# Fitting a nanobody to a STAS domain

A phenylalanine stands beside a tyrosine on a helix of the target, a STAS domain-containing protein from a Calditrichota bacterium. The starting nanobody rests against it with two of its binding loops, CDR1 and CDR3.

Target sequence: MEYRSEVKDGILHIHISGNIIFEETADFSRYLDSLLTEEFSAAVLNFSGVTGITSSAIGAVIDFHQKLTAKGRTMRIEGMSEKAYSVFKYFKLDQLFPIER

Starting nanobody: QVQLVESGGGLVQAGGSLRLSCAASGFTVSENFMYWYRQAPGKEREWVAAIIGGSSLTRYADSVKGRFTISRDNAKNTVYLQMNSLKPEDTAVYYCNVPILEDGFDPYEYWGQGTQVTVSA

In silico complex, binder last:
Amino acid sequence: MEYRSEVKDGILHIHISGNIIFEETADFSRYLDSLLTEEFSAAVLNFSGVTGITSSAIGAVIDFHQKLTAKGRTMRIEGMSEKAYSVFKYFKLDQLFPIER
Amino acid sequence: QVQLVESGGGLVQAGGSLRLSCAASGFTVSENFMYWYRQAPGKEREWVAAIIGGSSLTRYADSVKGRFTISRDNAKNTVYLQMNSLKPEDTAVYYCNVPILEDGFDPYEYWGQGTQVTVSA
Repeated sequence: MEYRSEVKDGILHIHISGNIIFEETADFSRYLDSLLTEEFSAAVLNFSGVTGITSSAIGAVIDFHQKLTAKGRTMRIEGMSEKAYSVFKYFKLDQLFPIER
Repeated sequence: QVQLVESGGGLVQAGGSLRLSCAASGFTVSENFMYWYRQAPGKEREWVAAIIGGSSLTRYADSVKGRFTISRDNAKNTVYLQMNSLKPEDTAVYYCNVPILEDGFDPYEYWGQGTQVTVSA
């Protein structure tokens, strides 16, 4: 599992790739939390490189969204594969934040 | 082996309360999305409540908001559904459900056996 980020024009871009497994969820959560100190009004998570995701990793994304919302920031996900999008719809996450394919 | 065992169902008068339990084994409830569903006779199974793994976020169907509360006890690996202000239309078999993603994007769904809740007028 790999991730990188940059801030451009007040938008935090997070690029995630690989298979997000249970053993890596704590590191993933800490990485997302470390980004909260950056200066931005919106976050975009790019899932184009994601090949698998666990329930715990989905929970980490939801926690990040809650923390962003608490600071008046927004979040969206882009670049999801059809299968990844179907999982997020199954968990009704498209009702919490915008998801673009 | 994943198992879900519901308990706490029974007969209660309208306006009464019940607490359902879902004891889980073979996975960690705090790391997964846990759901309650119900099925009344002759009707399709419908979603009731969810508690989302990795967070404390809870979600409810409109028909139960303000009356039902989902919670979990991580030490007991157990999920609860507190049902207050029960109505005859809440009569159903209640099921605990966990969709588990281990690899890829295809969740495997596990269901308990169900527990009967009957609310008399």

Numbering is sequential along each chain, and substitutions always belong to the nanobody. All structures and binding changes here are computed by a model that judges predicted interfaces; none is measured. Each mutant is built on the current lead and compared with it.

## 1. L57F

What does an aromatic ring do at this CDR2 position?

Prediction: Binding is essentially unchanged. The leucine lies against target L96, and phenylalanine also reaches Q66, but the added contact brings no clear benefit. The starting design remains the lead.

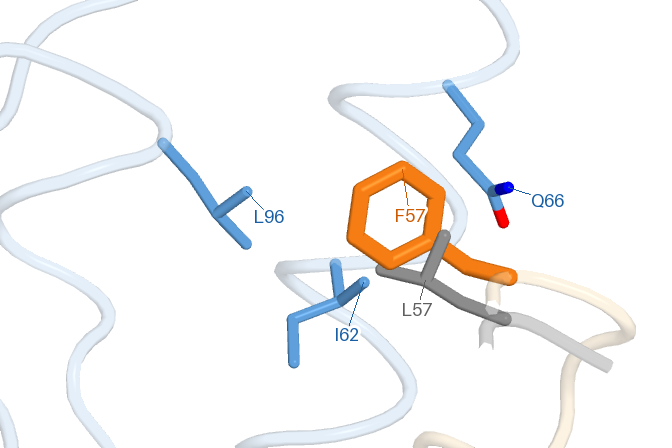
L57F near target I62, Q66 and L96, with the old side chain gray, the new one orange and target residues blue. Here and below, any dashes link polar atoms that lie close in one sampled model; the text goes by what most predictions agree on, which may be fewer bonds.

## 2. Y35L

How does leucine fare in place of this CDR1 tyrosine?

Prediction: The mutant ties with the lead in silico and is set aside. Tyrosine only grazes target F91, and leucine makes no lasting contact. Nanobody W47 and L57 pick up target K92 and I62, respectively, while nanobody P107 leaves target Y90.

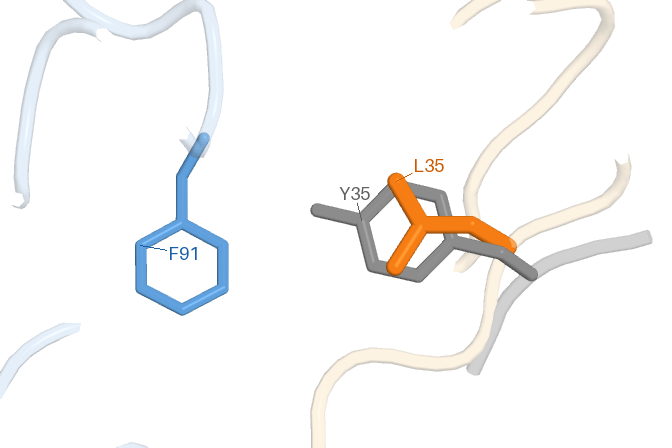
Y35L beside target F91.

## 3. F105L

What happens when this CDR3 ring becomes a leucine?

Prediction: Binding holds about level, so the lead stays. Phenylalanine lies between the target's V50–I53 loop and helix residues K83, A84 and V87. Leucine gives up V50 and I53 but keeps the rest, suggesting that a smaller hydrophobic group can serve.

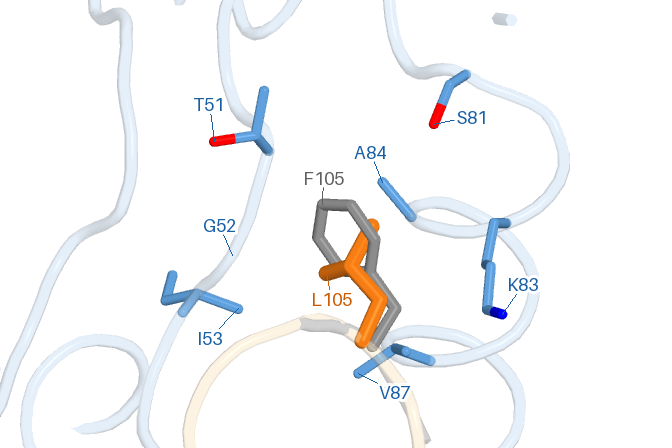
F105L among target T51, G52, I53, K83, A84 and V87.

## 4. F33S/E109S

What follows from placing serines in CDR1 and CDR3?

Prediction: The pair underperforms in silico and is dropped. In the lead, F33 covers target I58, I62 and F91, while E109 touches and hydrogen-bonds to target Y90. Serine's short reach could undermine either site, but the model cannot place this mutant reliably, and the two effects cannot be separated.

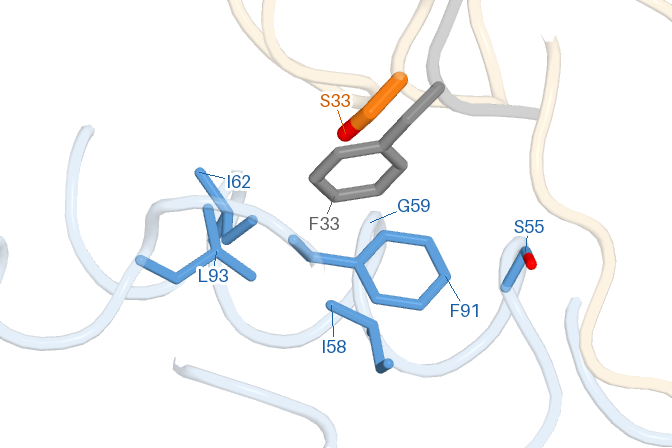
F33S near target I58, I62 and F91.

## 5. D103L

How does a hydrophobic side chain compare with this CDR3 aspartate?

Prediction: There is no appreciable change, and aspartate stays. Its hydrogen bond to target N19 gives way to leucine packing against N19 and G52. The backbone bond between nanobody G104 and target I53 also disappears, so gains and losses may cancel.

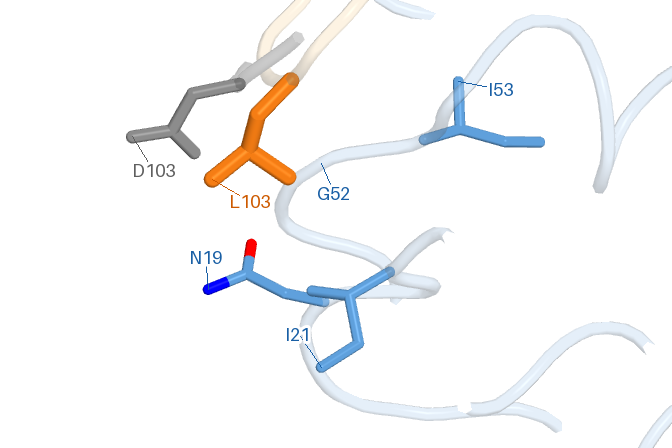
D103L beside target N19, G52 and I53.

## 6. L101P

What does proline do in the middle of CDR3?

Prediction: Binding is expected to diminish sharply, and the mutant is discarded. Leucine nestles among target I53, T54, V87 and F91. The mutant's placement is uncertain, but proline's short ring and constrained backbone plausibly spoil that fit.

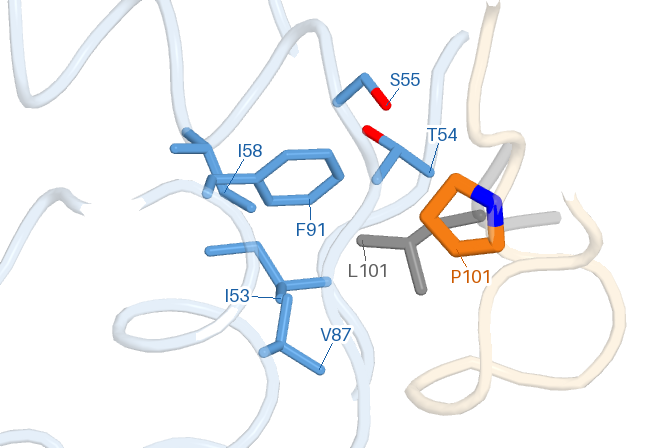
L101P near target I53, T54, V87 and F91.

## 7. Y35F

What comes of removing this CDR1 tyrosine's hydroxyl?

Prediction: The substitution is predicted to boost binding and becomes the current lead. Where tyrosine merely brushed target F91, phenylalanine settles against F91 and K92. Nanobody W47 also meets target K92, and nanobody R59 hydrogen-bonds to that lysine's backbone. Since leucine made no difference, the spot seems to favor a ring's reach without a polar tip.

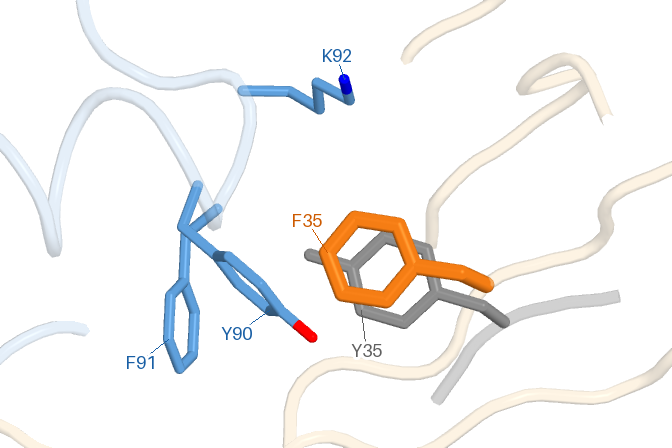
Y35F beside target Y90, F91 and K92.

## 8. N32H/L101D

How do a CDR1 histidine and a CDR3 aspartate fare together?

Prediction: They underperform badly in silico, leaving the lead in place. N32 only skims target S55, whereas L101 now contacts target I53 and V87 and hydrogen-bonds to S55 through its backbone. A charge in hydrophobic surroundings is a likely cost, though the mutant has no dependable structure and N32H may contribute.

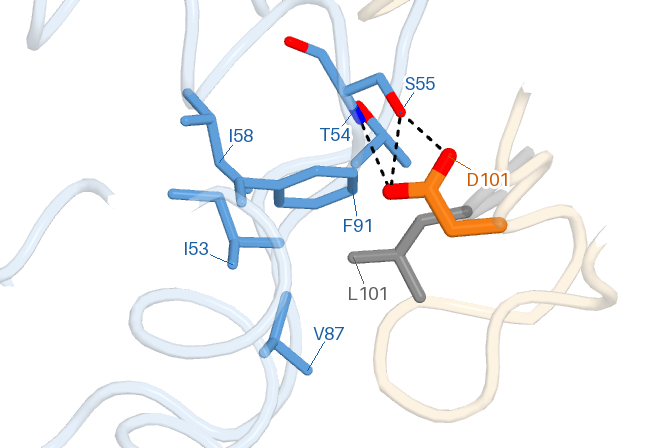
L101D near target I53, S55 and V87.

## 9. I100V/L101H

What happens when these CDR3 neighbors change together?

Prediction: Modelled binding diminishes steeply, and neither substitution is kept. I100 hardly meets target S55, so suspicion falls on the polar histidine replacing leucine against target I53 and V87. Without a trustworthy pose or separate mutants, that remains an inference.

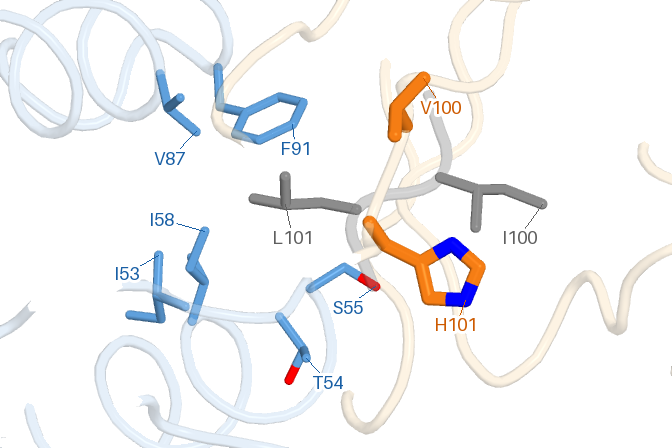
I100V/L101H near target I53, S55 and V87.

## 10. I52W/E109D

What do a larger CDR2 residue and a shorter CDR3 acid bring?

Prediction: The mutant outperforms the lead by a wide margin in silico and replaces it. Isoleucine touched target I62; tryptophan lies over G59 and hydrogen-bonds to D63. Glycine's lack of a side chain may leave room for the broad ring. Nanobody S55 gains a hydrogen bond to target Q66, and D109 retains glutamate's contacts with target Y90. The new contacts cluster in CDR2, but the credit belongs to the pair.

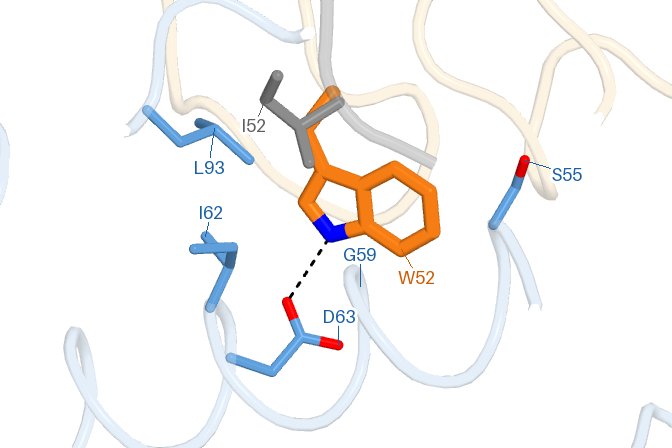
I52W near target G59, I62 and D63.

## 11. F105D

How does an acid fare at this CDR3 position near target K83?

Prediction: A large drop in binding is expected, so phenylalanine stays. Aspartate only grazes K83, abandoning the target's V50–I53 loop, A84 and V87. Given that leucine was tolerated, hydrophobic coverage probably matters more here than an opposite charge.

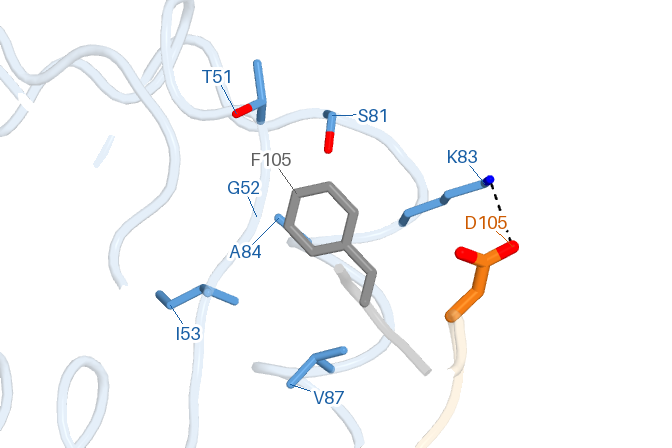
F105D among target T51, G52, I53, K83, A84 and V87.

## 12. L101F

What does a bulkier hydrophobic residue do in CDR3?

Prediction: It underperforms severely in silico and is not retained. Phenylalanine reaches target Y90 and F91 but loses I53 and the backbone hydrogen bonds to target S55. Together with the other substitutions here, this suggests that leucine's shape matters as well as its hydrophobicity.

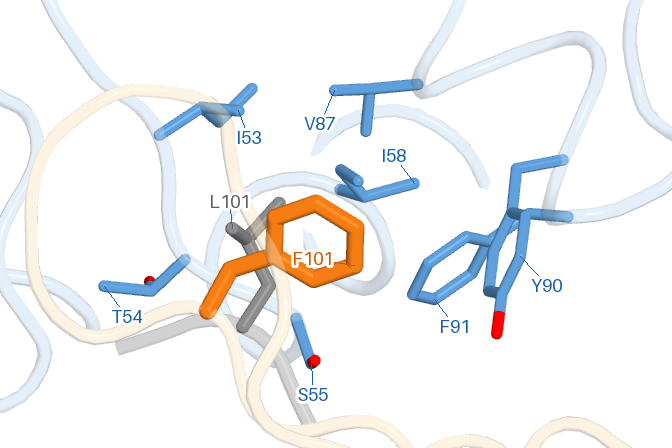
L101F among target I53, S55, V87, Y90 and F91.

## 13. P99F

How does phenylalanine compare with this CDR3 proline?

Prediction: The substitution is predicted to diminish binding greatly, and proline stays. Both residues touch target Y90 and F91, but in the mutant, nanobody F33 loses target G59 and L93, and nanobody F35 loses target K92. The bulkier ring may displace CDR1, or proline may be needed to shape CDR3.

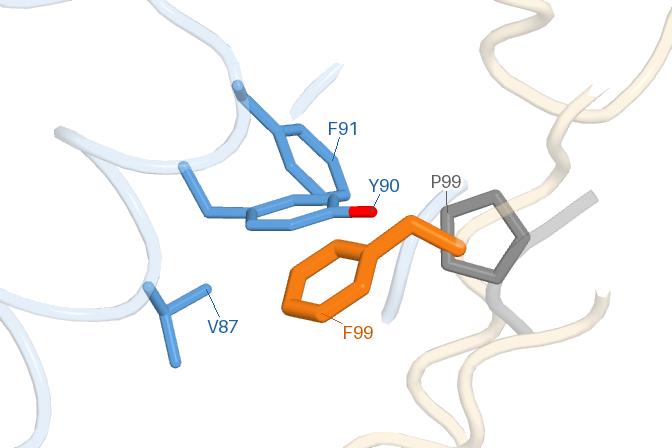
P99F beside target V87, Y90 and F91.

## 14. L57F

What does this CDR2 substitution do in the current lead?

Prediction: This time it outperforms in silico and is carried forward. Leucine contacts target I62 and L96; phenylalanine keeps them and adds Q66 and L93. Nanobody S55 also gains a hydrogen bond to target D63. The intervening substitutions, perhaps nearby W52, may position the ring more favorably than before.

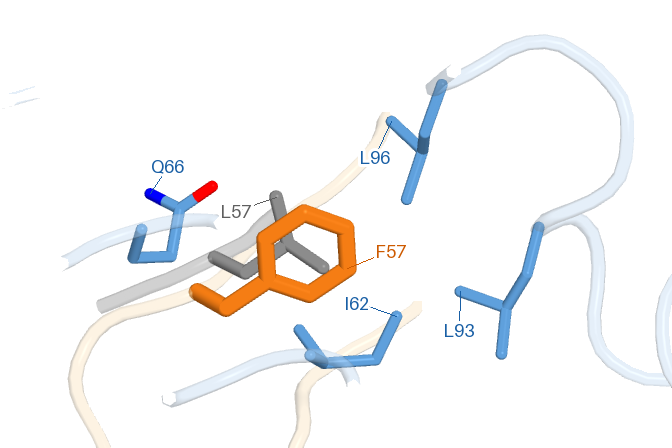
L57F among target I62, Q66, L93 and L96.

## 15. W52E

What follows when glutamate replaces the CDR2 tryptophan?

Prediction: Computed binding diminishes dramatically, so the lead stands. Glutamate still touches target G59 but loses tryptophan's contact with S56 and its hydrogen bond to D63. It cannot donate that bond when charged, and it probably repels the target's aspartate.

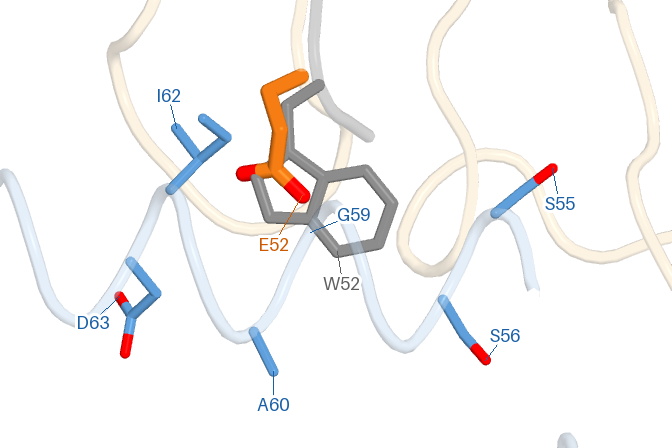
W52E near target S56, G59 and D63.

## 16. F33N

How does a small amide fare in place of this CDR1 ring?

Prediction: The mutant underperforms in silico and is set aside. Phenylalanine spans target I58, G59, I62, F91 and L93, while asparagine retains only F91. Nanobody W52 also shifts away from target G59 and D63. As with the earlier serine, a small polar residue seems a poor match for this hydrophobic patch.

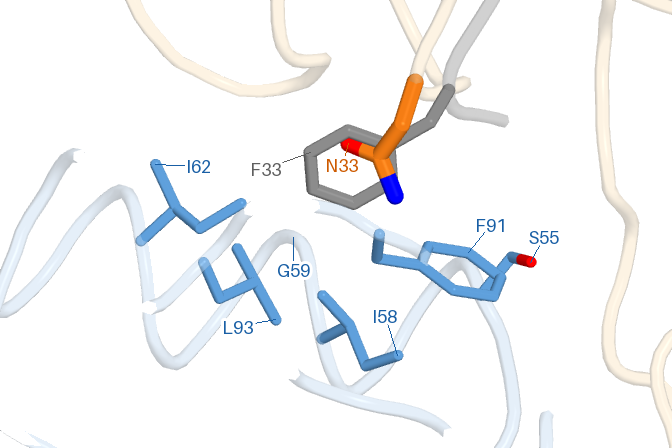
F33N near target I58, G59, I62, F91 and L93.

## What this target wants

The best design carries Y35F/I52W/L57F/E109D. It far outperforms the starting nanobody in silico, and its interface is modelled with confidence.

Final nanobody: QVQLVESGGGLVQAGGSLRLSCAASGFTVSENFMFWYRQAPGKEREWVAAIWGGSSFTRYADSVKGRFTISRDNAKNTVYLQMNSLKPEDTAVYYCNVPILEDGFDPYDYWGQGTQVTVSA

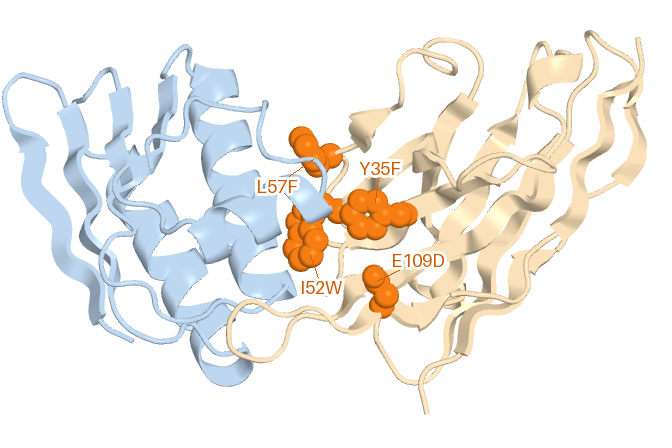
The final complex, with the target pale blue, the nanobody pale orange and side chains that differ from the start as orange spheres.

The predictions favor aromatic coverage from CDR1 and CDR2: F33 over target I58, I62 and F91, F35 against target F91 and K92, and, in the final context, F57 beside target L93 and L96. At nanobody position 52, they favor tryptophan, which lies over target G59 and donates a hydrogen bond to D63.

In CDR3, they favor P99 against target Y90 and F91, L101 against target I53 and V87 with its backbone bonded to target S55, and phenylalanine or leucine at 105. Position 103 appears more permissive, and either acid at 109 can hydrogen-bond to target Y90.

The predictions argue against acids at nanobody positions 52 and 105, small polar residues at 33, extra bulk at 99, and replacing the leucine at 101.